Designing a minibinder against 5-formyltetrahydrofolate cyclo-ligase

The target is a bacterial 5-formyltetrahydrofolate cyclo-ligase, an enzyme of folate metabolism. The site combines an arginine-rich helical stretch with a patch of aromatic and aliphatic side chains and the loops around it.

Target sequence: MTDRRSLRRRMRQARRALSPRQRQQLAEAVDRRLHRHKLFYASRHIAAYLAVDGEVDATPLMQRAWAMGKILYLPVLLPCGENRLWFAPYRPGDKLVPNRFGILEPARAAHTRVSPHRLDLVLAPLVAFDNQGNRLGMGGGFYDRSFAYLARHRSYRRPRLLGLAYEFQRQPQLDHQPWDVPLAGVATEARISLFDFNTTSKLGRE

The starting binder has 74 residues: MIAFTEAFFKRFLGLSPEDAREFLRYYRDYEEYEDENDTDDEEVIQEFLSRARSRFPQVSSEKFEIYTEMLKNY

Predicted starting complex, target first:
Amino acid sequence: MTDRRSLRRRMRQARRALSPRQRQQLAEAVDRRLHRHKLFYASRHIAAYLAVDGEVDATPLMQRAWAMGKILYLPVLLPCGENRLWFAPYRPGDKLVPNRFGILEPARAAHTRVSPHRLDLVLAPLVAFDNQGNRLGMGGGFYDRSFAYLARHRSYRRPRLLGLAYEFQRQPQLDHQPWDVPLAGVATEARISLFDFNTTSKLGRE
Amino acid sequence: MIAFTEAFFKRFLGLSPEDAREFLRYYRDYEEYEDENDTDDEEVIQEFLSRARSRFPQVSSEKFEIYTEMLKNY
Repeated sequence: MTDRRSLRRRMRQARRALSPRQRQQLAEAVDRRLHRHKLFYASRHIAAYLAVDGEVDATPLMQRAWAMGKILYLPVLLPCGENRLWFAPYRPGDKLVPNRFGILEPARAAHTRVSPHRLDLVLAPLVAFDNQGNRLGMGGGFYDRSFAYLARHRSYRRPRLLGLAYEFQRQPQLDHQPWDVPLAGVATEARISLFDFNTTSKLGRE
Repeated sequence: MIAFTEAFFKRFLGLSPEDAREFLRYYRDYEEYEDENDTDDEEVIQEFLSRARSRFPQVSSEKFEIYTEMLKNY
């Protein structure tokens, strides 16, 4: 039985069951794999996220991005009612403030935020994923709405969406919707998986 | 990226710190029931929402409706 709501619940519970030590070890394993991969080291403008509710902790990757001189961003909500994301630069020591949903954003986001097309790579948290690049997020559709132009306008090549997940979140196959923006790949503690049709089709645009 | 935390209930629903902690308790009890019974029956969600709306009448209908929609997709 692969009802999406039931799957979300089971995956969230599995994430929450990880101890702080397990989360740290798994986050470090993802960092070790990903920072040596060209998707990460070749990207200059990288969006990450602040992990909540047992999501893969992106902090090691954020620290590495800063050490490598990359420009790091965090998602920020636009003030209108669309529930769409833009992205604001995030530097060491920047003050964070909660948005209307209690999610931390850089305090100066209103003056510094940029649209998603300015990014090279977006690291995104997942609830589940499959080997075709389909994903299951938190719901609400923030990433799908923010990156919908990638699905509709094949001339846009950036950013590439890379999921950060635990290996247990891999599913045999997920149902997908016409508006879902697929992943270019997923990094887990066990491997980096690339979904060639997304990467190849965007690079080989007709 | 969205999680139903004390901060979420405080900021989005406009609850005091004490009421946000209590709302979180109502929500966690509902989550635990679904997990222990391996269910996502609509009646269970509606029972939680009814109890929460009754206990926290200060939450506007508009915000409660948005929360309800977020919960059903969570």

All structures and outcomes here are computed, and none has been confirmed by experiment. Each trial applies its mutations to the working design, the best binder so far, and is compared with it.

1. What does Arg11Val + Phe12Tyr do? Computed binding goes down, and the starting design stays. Binder Arg11 lies against target Pro98, while binder Phe12 touches target Phe101 and shares a main-chain hydrogen bond with target Arg100. Valine's shorter reach or tyrosine's added hydroxyl could disturb this fit, but the variant has no reliable placement to show which.

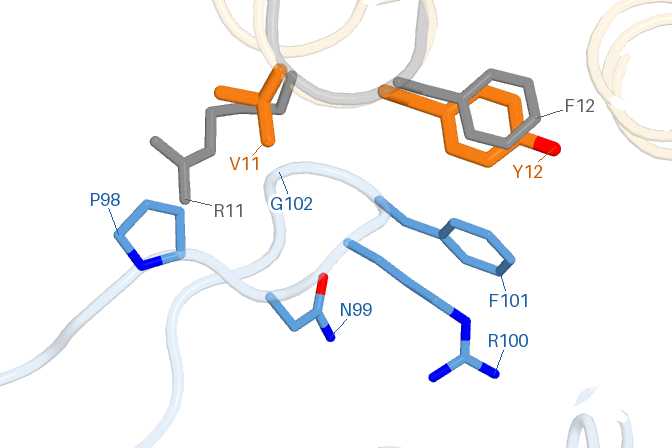
Arg11Val + Phe12Tyr near target Pro98, Arg100 and Phe101, with old side chains gray, new ones orange and target residues blue. Only one of the repeated predictions is pictured each time, with dashes for its possible hydrogen bonds; the text goes by what most predictions agree on, which may be fewer bonds.

2. How does Ile2Glu + Tyr74Glu fare? It is a poorer predicted binder and is dropped. Binder Ile2 nestles among target Phe101, Ile103 and Phe142, and binder Tyr74 rests on target Arg12 and Met138. The new contacts are uncertain. Putting charges against largely nonpolar surfaces is probably costly, though this trial cannot divide the cost between the mutations.

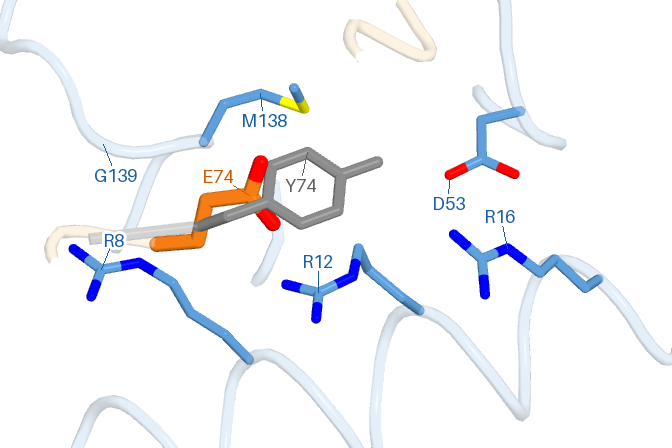
Tyr74Glu laid onto the earlier design's pose, near target Arg12 and Met138.

3. What comes of Asn73Leu? The variant is predicted to bind more weakly, so asparagine stays. Asn73, in the binder's fourth helix, hydrogen-bonds through its backbone to target Arg8. Leucine has the same backbone groups, so that contact does not explain the loss, and the variant cannot be placed with confidence.

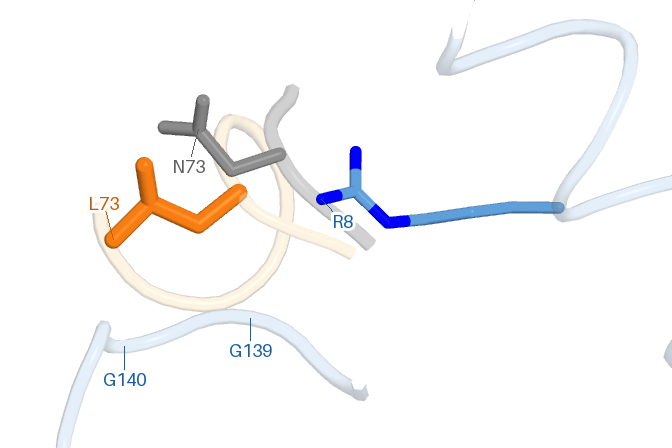
Asn73Leu beside target Arg8, Gly139 and Gly140.

4. What is the effect of Tyr74His? Computed binding falls, and the mutation is discarded. The binder's terminal tyrosine lies on target Arg12 and Met138, with its backbone hydrogen-bonded to that arginine. Histidine's smaller, more polar ring may cover this surface less well, although its position is unresolved.

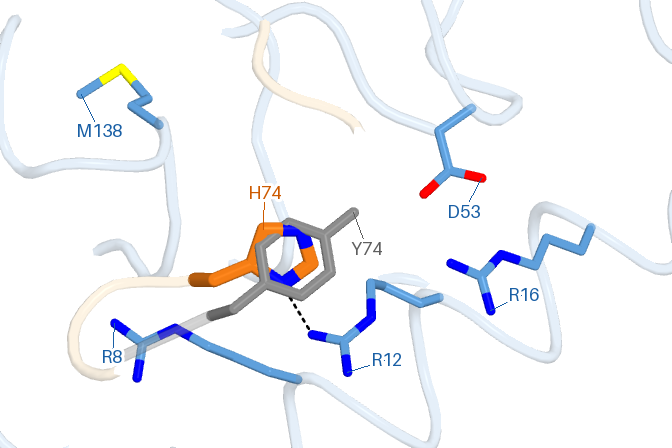
Tyr74His with target Arg12, Asp53 and Met138.

5. Does Glu34Trp change anything? Computed binding is about the same, and the working design stands. Glu34, in the binder's second helix, forms a salt bridge with target Arg5 and leans on target Arg9. Where tryptophan sits is unclear, but it cannot form a salt bridge, which suggests that this one is dispensable.

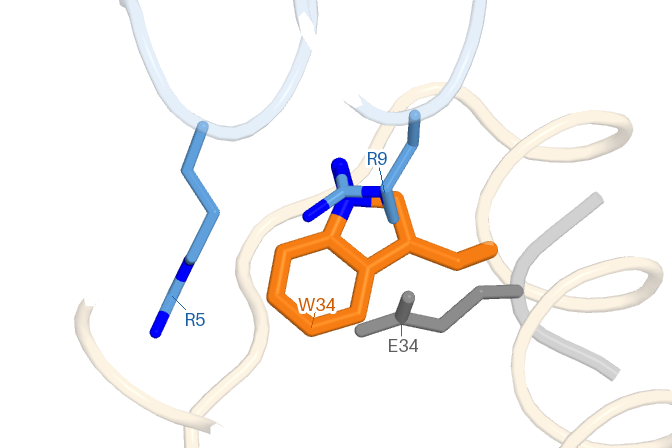
Glu34Trp next to target Arg5 and Arg9.

6. What does Tyr74Glu do alone? It gives a poorer predicted binder and is left behind. An acid might seem suited to the nearby target arginines, yet no dependable pose emerges. As with histidine, the likely cost is losing tyrosine's broad contact with target Arg12 and Met138.

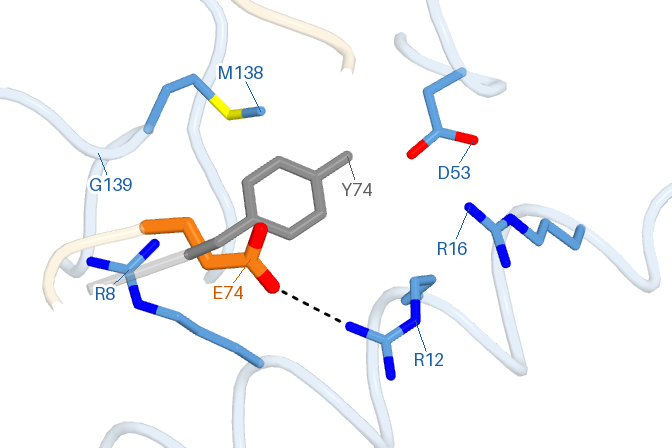
Tyr74Glu among target Arg8, Arg12, Arg16 and Met138.

7. How about Phe8Met + Phe12Tyr? The variant is predicted to bind more weakly, and both phenylalanines stay. From the binder's first helix, they meet target Phe101 in an aromatic cluster. Methionine removes a ring and tyrosine adds a polar group, so either might unsettle it, but the new arrangement is uncertain. Phe12Tyr is shared with trial 1, though neither trial isolates it.

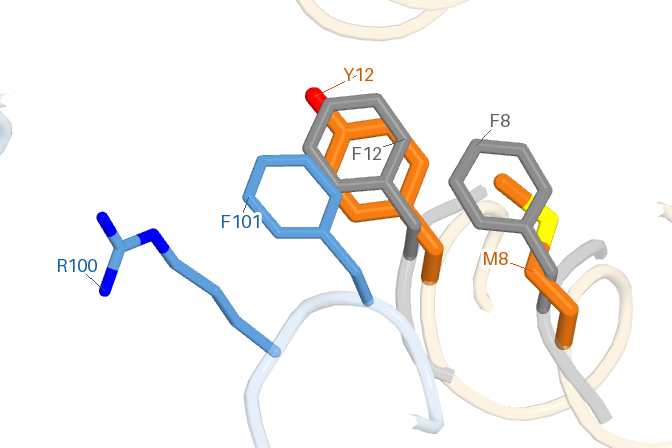
Phe8Met + Phe12Tyr beside target Arg100 and Phe101.

8. What happens with Glu34Gln? Computed binding goes up, and this becomes the working design. Glutamine keeps the contact with target Arg9 and gives up the salt bridge to target Arg5, again suggesting that the charge is unnecessary. Elsewhere, binder Asp40 gains a salt bridge to target Arg9 and contact with target Ser6, while binder Met1 reaches target Tyr143. The benefit may come from this resettling.

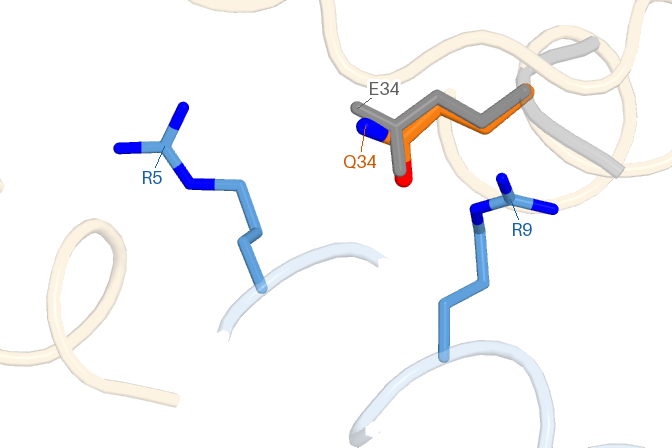
Glu34Gln with target Arg5 and Arg9.

9. Where does Asp40Val lead? The result is a poorer predicted binder, so aspartate stays. This binder loop residue sits against target Arg5 and Ser6, hydrogen-bonds to the former through its backbone, and pairs with the charge of target Arg9. Valine cannot supply that pairing, a plausible reason for the loss, though its own contacts are undetermined.

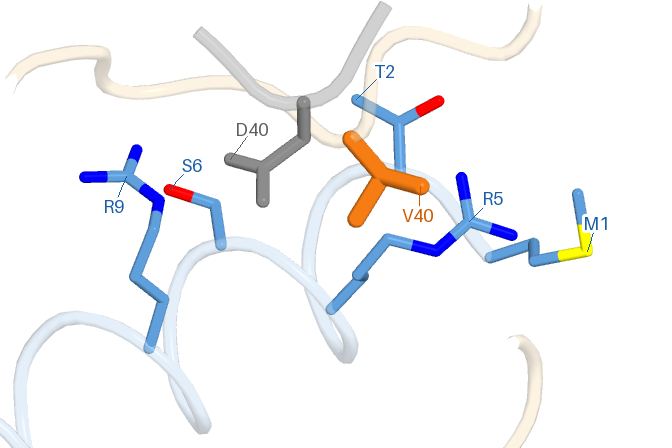
Asp40Val laid onto the earlier design's pose, near target Arg5, Ser6 and Arg9.

10. What does Ile2Leu do? The variant is predicted to bind more tightly and is carried forward. Isoleucine fits against target Phe101, Ile103 and Phe142, whereas leucine only grazes these and target Met138, so its own contacts do not explain the gain. Moving the side chain's branch point may help the terminus settle, since binder Met1 regains its starting contact with target Ile103.

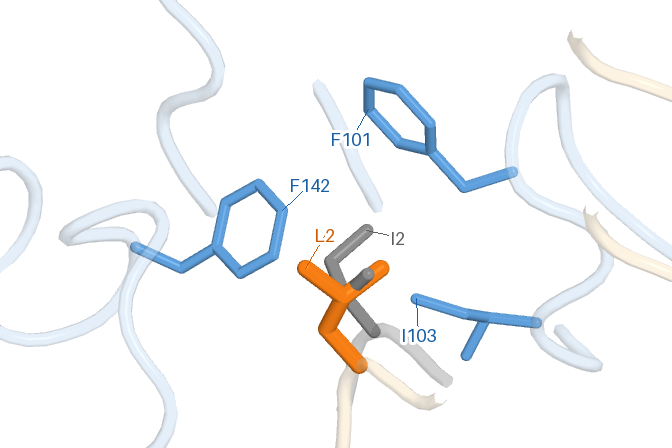
Ile2Leu near target Phe101, Ile103 and Phe142.

11. How does Phe8Ser turn out? Computed binding drops sharply, and the mutation is rejected. A small polar side chain replaces the ring that meets target Phe101, and the binder has no convincing placement. This single mutation suggests that a large nonpolar group matters here, for the interface, the binder's own fold or both.

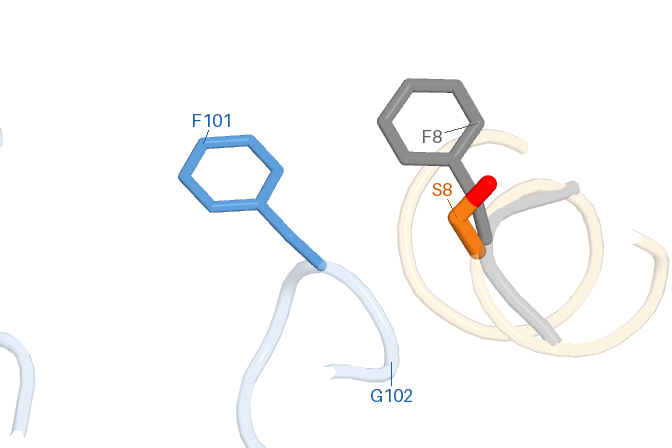
Phe8Ser laid onto the earlier design's pose, beside target Phe101 and Gly102.

12. What about Phe8Val + Gln34Asp? This is a far poorer predicted binder, and neither mutation is kept. Valine is nonpolar but probably too short to replace the ring against target Phe101. Aspartate shortens the side chain touching target Arg9 and restores a negative charge. The pose is unreliable and either mutation could contribute, although trial 11 makes the missing ring a likely cause.

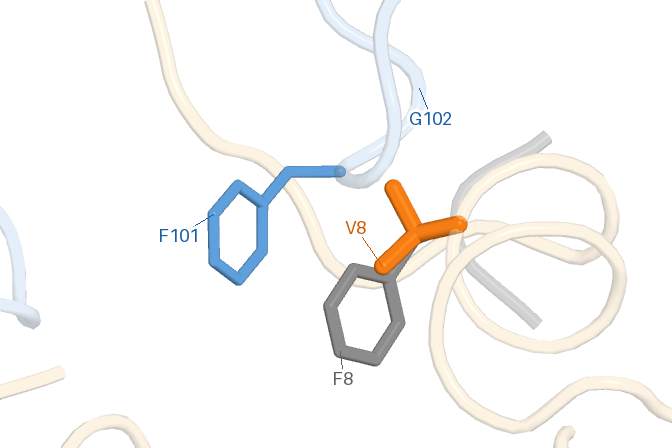
Phe8Val near target Phe101 and Gly102.

13. What follows from Ala7Ser + Arg11Lys? Computed binding rises, and both enter the working design. Binder Ala7 hardly reaches target Gly102, while serine sits against it and hydrogen-bonds to its backbone. Lysine retains arginine's packing with target Pro98 and Gly102 but loses its hydrogen bonds to the backbone of target Pro98 and Asn99. A salt bridge from binder Glu42 to target Arg5 also disappears. Serine's new bond may offset these losses, but neither mutation is tested alone.

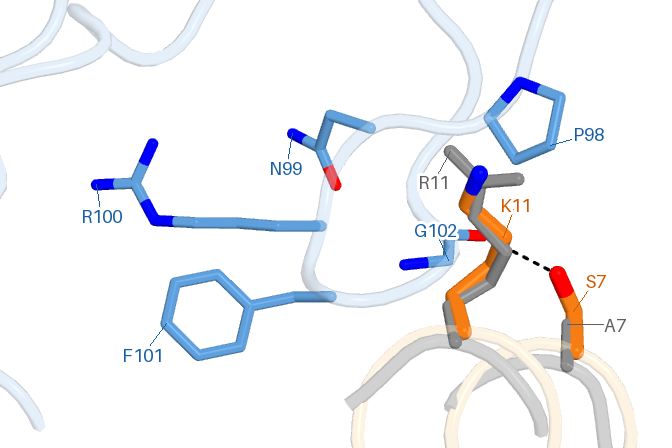
Ala7Ser + Arg11Lys alongside target Pro98, Asn99 and Gly102.

14. Does Thr5Asn make a difference? It yields a better predicted binder and is kept. Neither side chain at this binder loop position holds a lasting contact with the target. The salt bridge between binder Glu42 and target Arg5 returns, but nothing local explains the improvement.

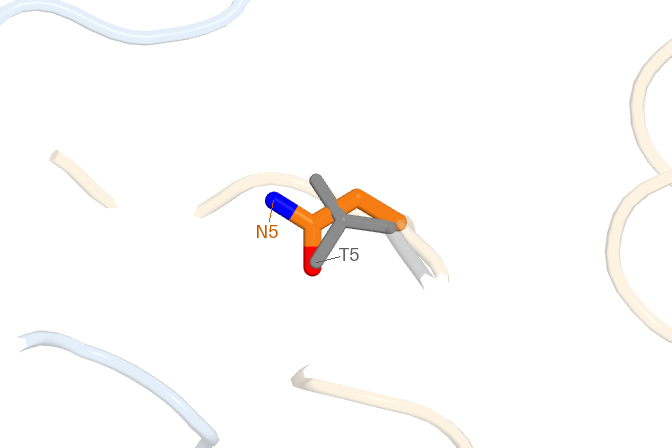
Thr5Asn, with no target residue close enough to draw.

15. How does Tyr74Met compare? The variant is predicted to bind more weakly, so tyrosine remains. Methionine touches target Met138 and Gly139 but loses both the packing and the backbone hydrogen bond with target Arg12. Binder Glu31 and Asp35 pick up contacts with that arginine, and binder Asp35 replaces Gln34 against target Arg9. These shifts apparently do not make up for the ring.

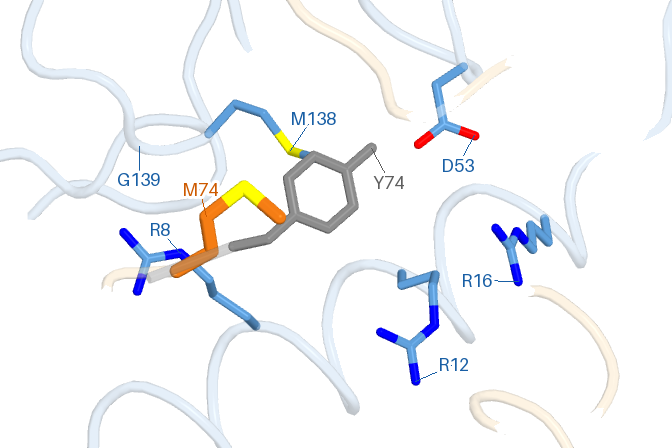
Tyr74Met near target Arg12, Met138 and Gly139.

16. What is the result of Arg28Asp? Computed binding goes down, and arginine is retained. Binder Arg28 sits close to the like charge of target Arg16, so reversing it might be expected to help. Aspartate, however, forms no steady interaction with the target, and the contacts leave the loss unexplained.

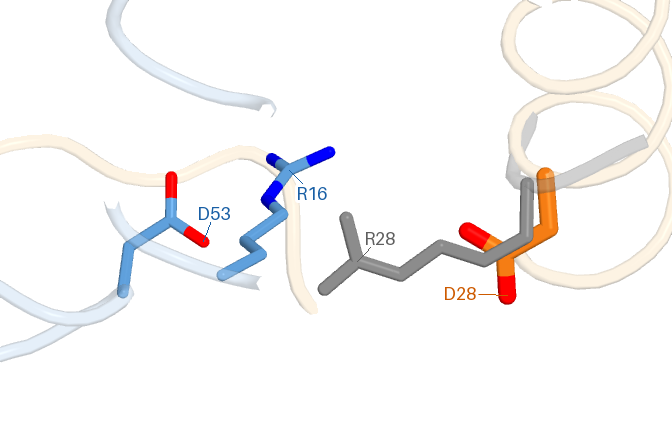
Arg28Asp with target Arg16 and Asp53.

17. What does Asp29Glu + Ile66Glu do? The variant is predicted to bind more tightly and becomes the working design. These positions, in the binder's second and fourth helices, make no persistent target contact before or after. Glutamate favors helices more than aspartate does, and added negative charge may suit an arginine-rich site, but both ideas are inferences and the mutations' effects cannot be separated.

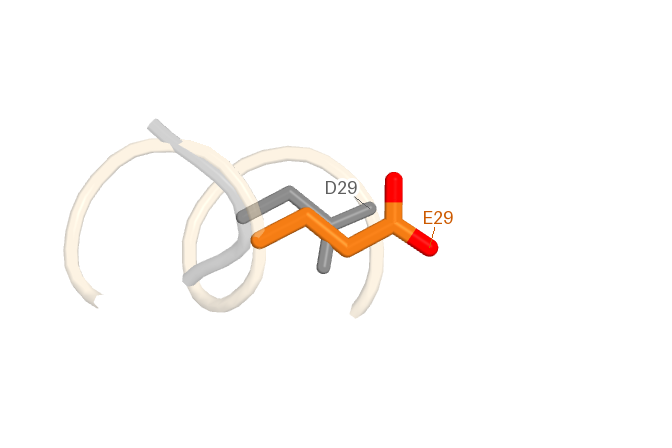
Asp29Glu, with no target residue near enough to be shown.

The best design overall carries Ile2Leu + Thr5Asn + Ala7Ser + Arg11Lys + Asp29Glu + Glu34Gln + Ile66Glu. It is a far better predicted binder than the start, with a confidently modelled interface.

Final sequence: MLAFNESFFKKFLGLSPEDAREFLRYYREYEEYQDENDTDDEEVIQEFLSRARSRFPQVSSEKFEEYTEMLKNY

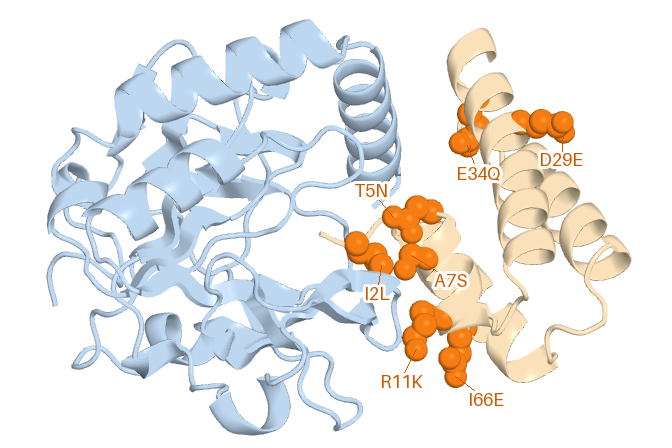
The whole final complex, with the target pale blue, the binder pale orange and side chains that differ from the start as orange spheres.

At the target's nonpolar patch, the predictions favor large hydrophobic side chains. Binder Phe8, Phe12 and Met70 gather around target Phe101, and binder Met1 lies among target Pro75, Leu85, Ile103, Phe142 and Tyr143. Leucine is preferred to isoleucine at binder position 2. Beside target Pro98 and Gly102, the favored combination is a small hydrogen-bonding serine at binder position 7 with lysine at 11.

Along the target's arginines, the predictions favor well-placed acids: binder Glu31 and Asp35 pair with target Arg16, and binder Asp38 and Asp40 with target Arg9. Binder position 34 does better with neutral glutamine, and position 74 with a tyrosine spanning target Arg12 and Met138. Away from direct contact, binder Asn5 and the Glu29 and Glu66 pair are favored. The predictions argue against shrinking binder Phe8, replacing Tyr74, making Asp40 or Asn73 hydrophobic, or adding an acid merely because a target arginine is nearby.